Mutating a minibinder against a bacterial PilT domain protein

The target is a bacterial PilT domain protein.

Target sequence: MKLLLDTHIVLWWLGMPERLRPEVHRTIADSDNLVFFSAVNSWEIAIKVSLGKLPVLDLEEMHRDLEKDYIRPLPVLPEHTQALVDLPWLHKDPFDRLLLAQAQHEELTLVTRDEAILAYPVSLLQG

Starting binder sequence: MSEHARILRSLIEEYAKGETYYNKVAVRIMFYLEDDEISKEEIEELLEEILDEDDAEKFLEYVRRQ

Here is the predicted structure of the unmutated complex.
């Protein structure tokens, strides 16, 4: 499988892995799968840190730890942002919308706990 | 002491020994606070008991604002 993690799943993986469903944890850890985190995840975290809604996380340490677990960085490309134009307004969160556009364009399965995203025509794994 | 408090204590002790890293502790504190699984006061007490002043302050700046 080719997976893209939403930000909450990234944070659970880093600090609360027992909150992931055991099946989802095994799927992310399986070396036969390609697993990505997005620059969108990093952007969302940075914004929330700056607003005081998250602790001041070390983003370089975070990126290194994800890469040690074979969770690969996915950059945001112009094609990803253009895909937003045609994405239906079923969900308002701009971070989630860009993740959905990336997942659709790159043919990735988005790992999320947000049931509101289930209405999109994107492959989903509920975490 | 609750199970969550025992887990957090162990993790803070690992951090003090250099056996884990800042982000792992910080994220767990965040989720325990967000979900009301450990009180703010108990988290502050654990940090102050186990860590020196400079290390404890890295976490306390966030915890106190919650």
């Amino acid at each position: 499988m080719k997976l893209l993690l939403d930000t909450h799943i990234v944070l659970w993986w880093l600090g609360m892995p027992e909150r992931l469903r055991p099946e989802v944890h095994r799927t992310i850890a399986d070396s036969d799968n390609l697993v990505f985190f997005s620059a969108v995840n990093s952007w969302e975290i940075a914004i929330k840190v700056s607003l005081g809604k998250l602790p001041v996380l070390d983003l370089e340490e975070m990126h290194r730890d994800l890469e040690k677990d074979y969770i690969r960085p996915l950059p945001v490309l112009p094609e990803h942002t253009q895909a937003l134009v045609d994405l239906p307004w079923l969900h308002k969160d701009p971070f989630d919308r860009l993740l959905l556009a990336q997942a659709q364009h790159e043919e990735l399965t988005l790992v999320t706990r947000d049931e509101a995203i289930l209405a999109y025509p994107v492959s989903l794994l509920q975490g | 002491m609750s199970e969550h408090a025992r887990i957090l204590r162990s993790l803070i002790e690992e951090y003090a020994k250099g056996e884990t890293y800042y982000n792992k502790v910080a994220v767990r504190i965040m989720f325990y606070l967000e979900d009301d699984e450990i009180s703010k006061e108990e988290i502050e007490e654990l940090l102050e008991e186990i860590l020196d002043e400079d290390d404890a302050e890295k976490f306390l700046e966030y915890v106190r604002r919650q």

Every structure and every effect on binding described here comes from computational prediction, with nothing measured.

What happens when the binder takes N23Y, V27I and Y62W together? Predicted affinity rises, and this becomes the working design. Asn23 lay against target Leu57, Asp58 and Glu61; the larger Tyr23 meets Leu14, Glu61 and Met62 and hydrogen-bonds to Asp65. Ile27 keeps valine's contacts with target Leu11 and Gly15 but loses Leu57, while Trp62 adds hydrogen bonds to the target backbone at Gly52 and Leu54. No single mutation can take the credit.

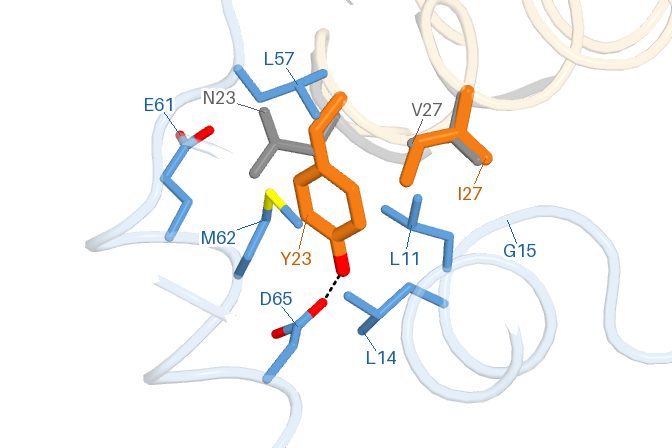
N23Y and V27I near target Leu11, Leu14, Glu61 and Asp65, with old side chains gray, new ones orange and target residues blue. Only one of the repeated predictions is pictured each time, with dashes for its possible hydrogen bonds; the text follows the consensus of the predictions, so the two can differ.

How about L11A and I50T, in the binder's first and third helices? The result is a better predicted binder, and both are kept. Neither position steadily touches the target, before or after, so direct contacts cannot explain it. Elsewhere, binder Lys24 gains a salt bridge to target Asp65.

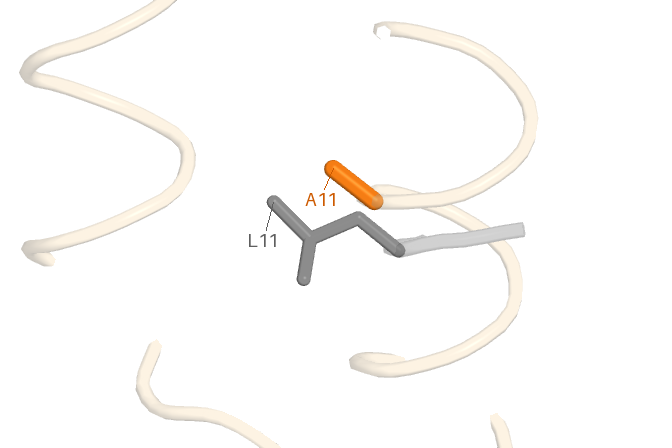
L11A, with no target residue near enough to draw.

What does K24Q do in the second helix? Predicted affinity holds about level, and Lys24 stays. Glutamine trades the Asp65 bridge and packing against target Leu14 for a hydrogen bond to that leucine's backbone, suggesting the bridge is replaceable.

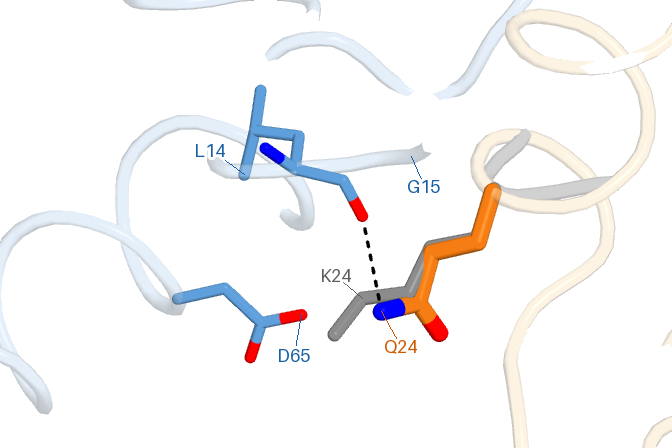
K24Q beside target Leu14, Gly15 and Asp65.

And Y21K, in the loop before that helix? It is computed to be favorable and joins the working design. Tyrosine rested against target Glu61 and Asp65, whereas lysine forms salt bridges with both. Matching this acidic patch plausibly outweighs the nearby positive charge of target Lys68 and the loss of binder Lys24's bridge.

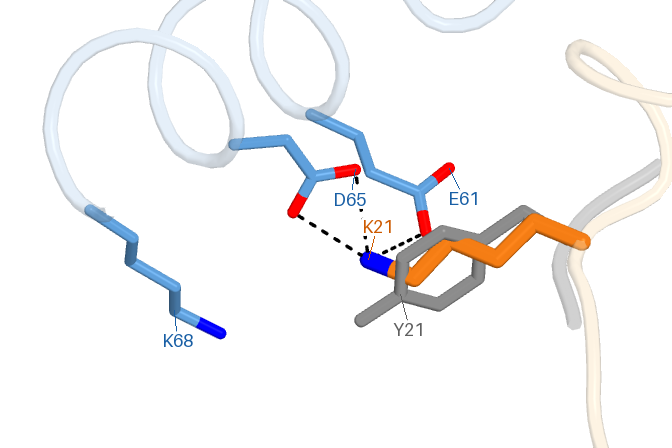
Y21K with target Glu61, Asp65 and Lys68.

Where do Y22F, I27E and Y32W lead? Predicted affinity falls sharply, so they are dropped. Phe22 loses tyrosine's contact with target Pro55, while Trp32 still lies on Met16. Glu27 hydrogen-bonds to the backbone of target Gly15 but puts a charge against hydrophobic Leu11. Stripping water from a charge is costly, making I27E a likely, though unproven, cause.

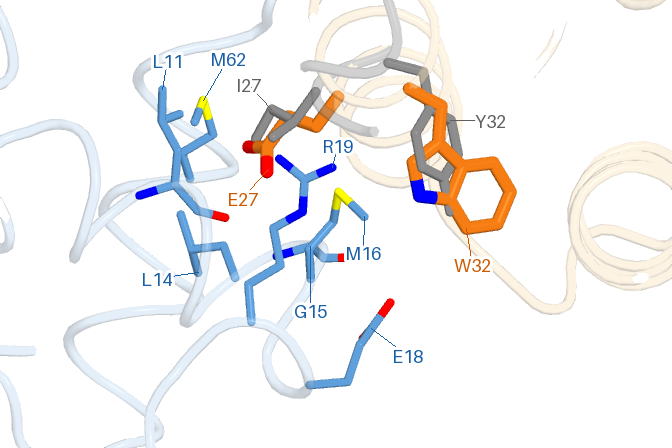
I27E and Y32W among target Leu11, Gly15 and Met16.

What follows from Y22Q, R28F and F31R? This is a far poorer predicted binder, also set aside. Gln22 lets go of target Pro55. Phe28 retains target Met16 but lacks arginine's salt bridge to Glu18 and hydrogen bond to the Gly15 backbone. Arg31 keeps two of phenylalanine's target partners, Trp12 and Met16, losing His8 and Leu11. Any of these changes could contribute.

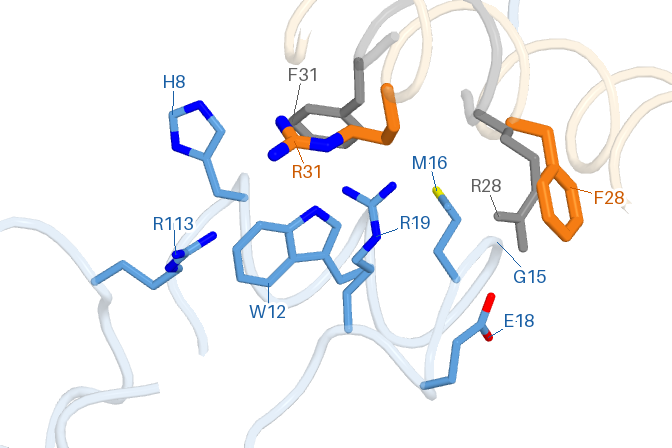
F31R and R28F near target His8, Trp12, Met16 and Glu18.

How does D35P fare, late in the second helix? It is inferior by the score, and Asp35 remains. Aspartate formed a salt bridge with target Arg19, whereas proline makes no lasting contact. The missing charge may explain this, as may proline's tendency to disturb helices.

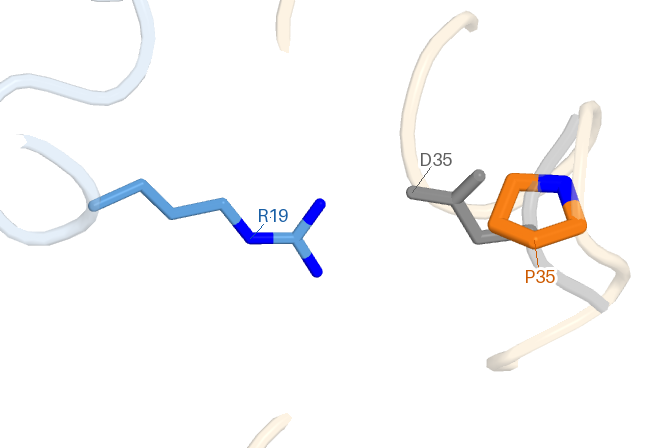
D35P beside target Arg19.

What about R28H alone? Predicted affinity falls, so arginine stays. Histidine preserves both the hydrogen bond to the backbone of target Gly15 and the packing against Met16, but the salt bridge to Glu18 becomes a hydrogen bond. This suggests that arginine's positive charge matters here.

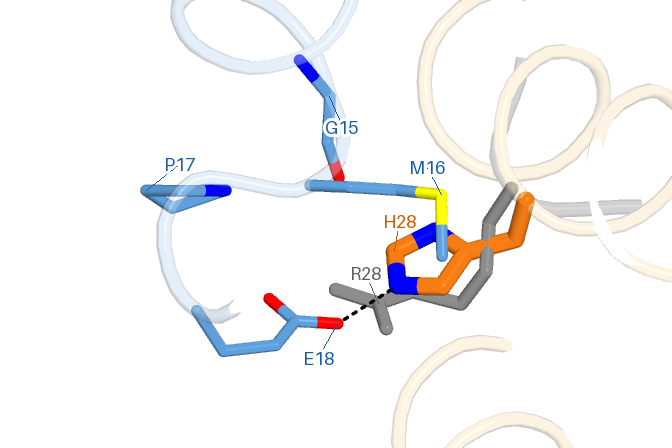
R28H with target Gly15, Met16 and Glu18.

What would you expect from I27K? It is computed to be strongly unfavorable and is discarded. Isoleucine sat against target Leu11 and Gly15; with lysine, the binder cannot be placed reliably, so there are no new contacts to read. Taken with the round containing I27E, this suggests a hydrophobic site unsuited to either charge.

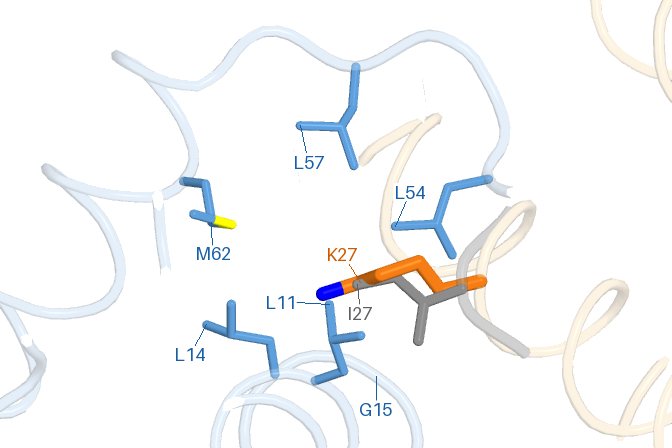
I27K near target Leu11, Leu14, Gly15 and Leu57.

How do R28Y and Y32V compare with the working design? They make a poorer predicted binder and are left behind. Tyr28 touches target Met16 without arginine's bonds to Gly15 and Glu18, and the small Val32 only grazes Met16, where tyrosine packed. The loss of the Glu18 bridge echoes R28H.

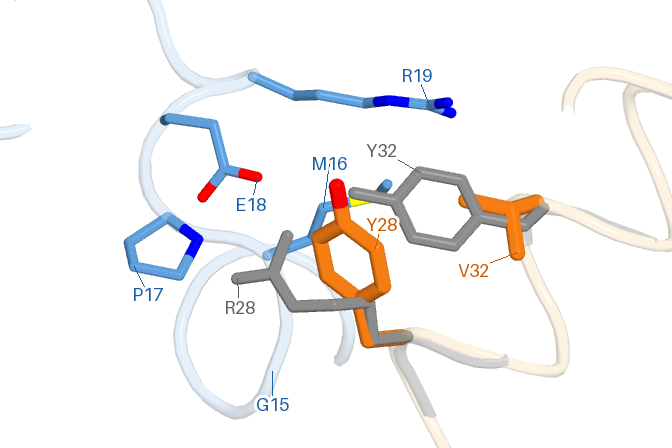
R28Y and Y32V around target Gly15, Met16 and Glu18.

What if Y23N restores the original asparagine, alongside R28E? Predicted affinity falls, and neither is kept. Asn23 regains its hydrogen bond to the backbone of target Asp58 but gives up Leu14, Met62 and Asp65. Glu28 holds only target Met16, and its negative charge cannot pair with Glu18. Either loss could be responsible.

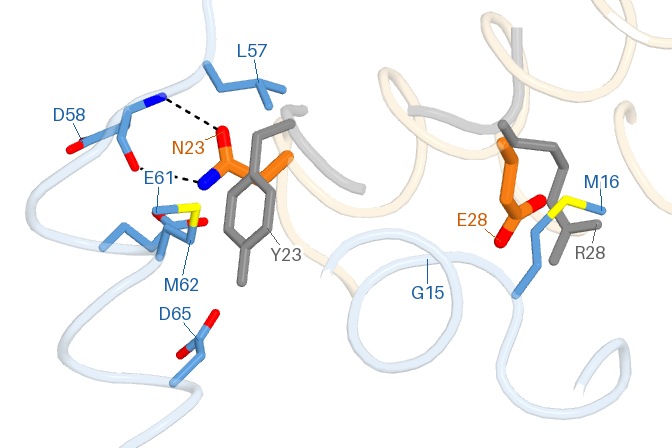
Y23N and R28E with target Met16, Asp58, Glu61 and Asp65.

What comes of F31I with Y32N? The score is about even, and the working design stands. Of phenylalanine's target partners, His8, Leu11, Trp12 and Met16, Ile31 keeps only the methionine, which Asn32 hardly reaches. The two aromatic rings apparently matter less than their contacts suggest.

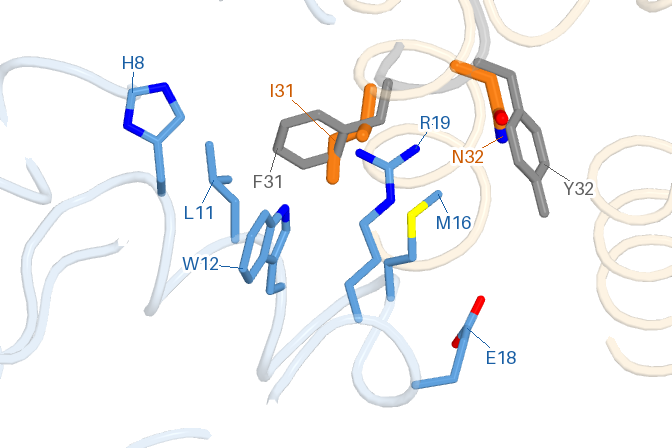
F31I and Y32N near target His8, Leu11, Trp12 and Met16.

And I27F with E37L? The pair is far inferior by the score and is rejected. Phe27 adds target Leu14, Pro55 and Leu57 to isoleucine's contacts, while Leu37, in a binder loop, loses glutamate's salt bridge to target Arg19. Binder Tyr22, Tyr23 and Lys24 each lose some packing, so the ring may crowd its neighbors, though the lost bridge could also be responsible.

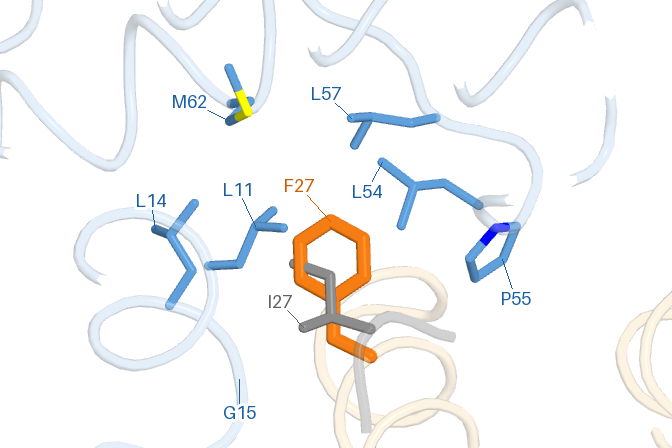
I27F among target Leu11, Leu14, Gly15, Pro55 and Leu57.

Which way do Y23D and M30G move predicted affinity? It falls, and both are dropped. Asp23 gives up much of tyrosine's packing and brings a negative charge close to target Glu61. Gly30 loses methionine's contacts with target Lys53 and Leu54, and glycine may also loosen the helix.

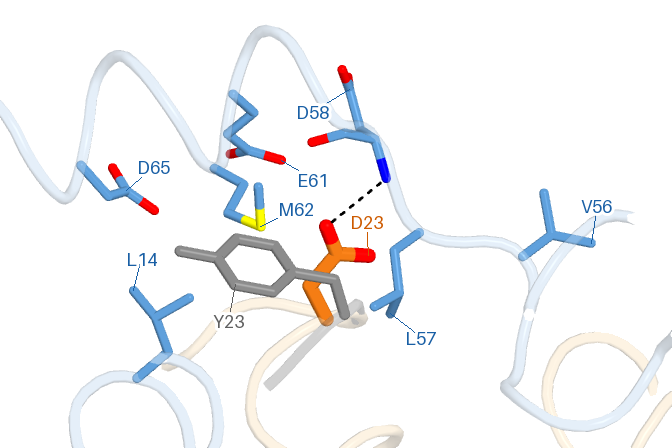
Y23D near target Leu57, Asp58 and Glu61.

What results when one round combines Y23R, R28I and F31N? The design is a much poorer predicted binder and goes no further. Arg23 forms salt bridges with target Glu61 and Asp65 but loses Leu14 and Leu57. Ile28 keeps only target Met16, and Asn31 exchanges most of the ring's packing for hydrogen bonds to Trp12 and Arg19. The new polar contacts seem unable to repay the losses.

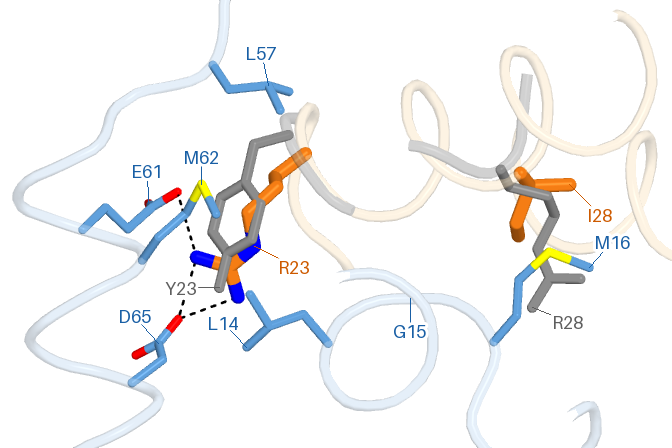
Y23R and R28I with target Leu14, Met16, Glu61 and Asp65.

How about Y23K and R28M? They are computed to be unfavorable and are not adopted. Lys23 pairs with target Glu61 and Asp65 but lacks tyrosine's hydrophobic contacts with Leu14, Leu57 and Met62. Met28 lies against target Met16 without bonding to Gly15 or Glu18. Since both changed together, lysine's own effect is unknown.

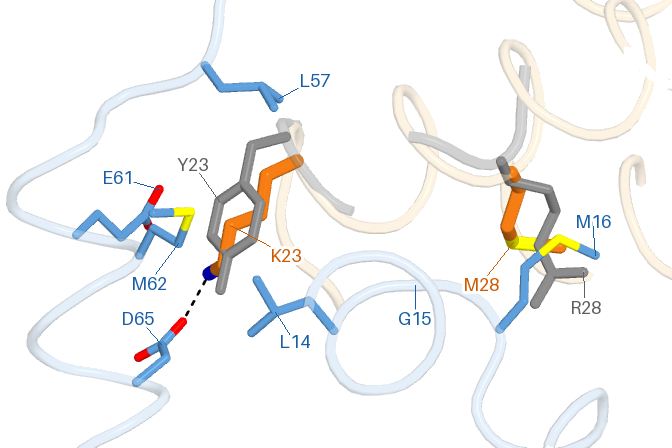
Y23K and R28M near target Met16, Glu61, Met62 and Asp65.

What does E34L do in the second helix? Predicted affinity is essentially unchanged, and Glu34 stays. Glutamate only brushed target Lys48, and leucine only brushes Lys53, as fits a position at the rim of the interface.

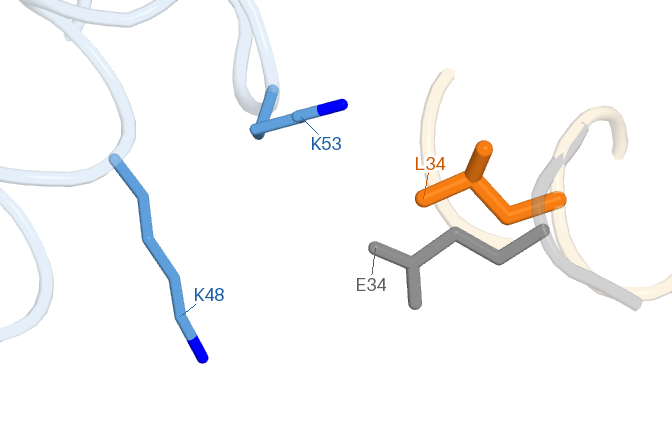
E34L with target Lys48 and Lys53.

And F31V by itself? It is computed to be roughly neutral, so Phe31 remains. Valine keeps target Met16 and loses His8, Leu11 and Trp12, while binder Ile27 picks up target Leu14. As with F31I, a smaller hydrophobic side chain appears sufficient.

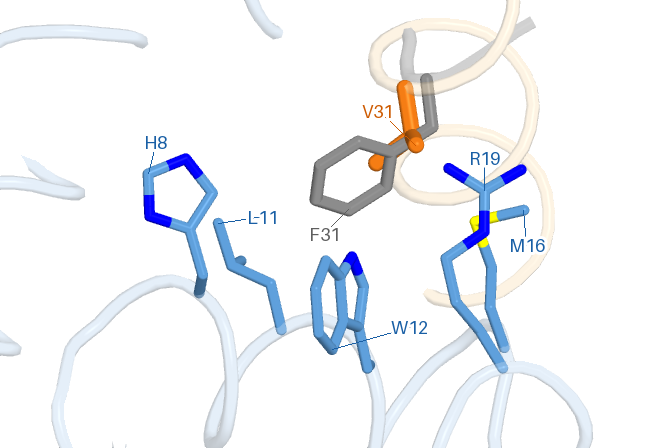
F31V near target His8, Leu11, Trp12 and Met16.

The best design overall is the one from the fourth round, a far better predicted binder than the start, with a confidently modelled interface. It carries L11A, Y21K, N23Y, V27I, I50T and Y62W.

Final sequence: MSEHARILRSAIEEYAKGETKYYKVAIRIMFYLEDDEISKEEIEELLEETLDEDDAEKFLEWVRRQ

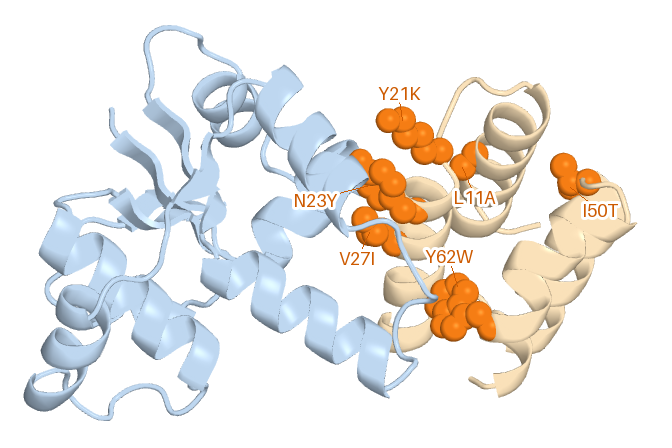
The final complex, with the target pale blue, the binder pale orange and side chains that differ from the start as orange spheres.

What, then, does this target want? The predictions favor an interface carried by the binder's second helix and its flanking loops, with a hydrophobic center. There, a medium-sized nonpolar residue such as Ile27 suits target Leu11 and Gly15. Around it they favor complementary charges: Lys21 for target Glu61 and Asp65, Arg28 for target Glu18, and Asp35, perhaps with Glu37, for target Arg19. Binder Tyr23, combining packing with a hydrogen bond, and Met30 and Trp62, lying against target Lys53 and Leu54, also appear useful, though none was tested alone.

The predictions tolerate glutamine at binder position 24, smaller hydrophobic residues at 31 and leucine at 34. They argue against charge, and possibly a bulky ring, at 27, against replacing Arg28, and against proline at 35.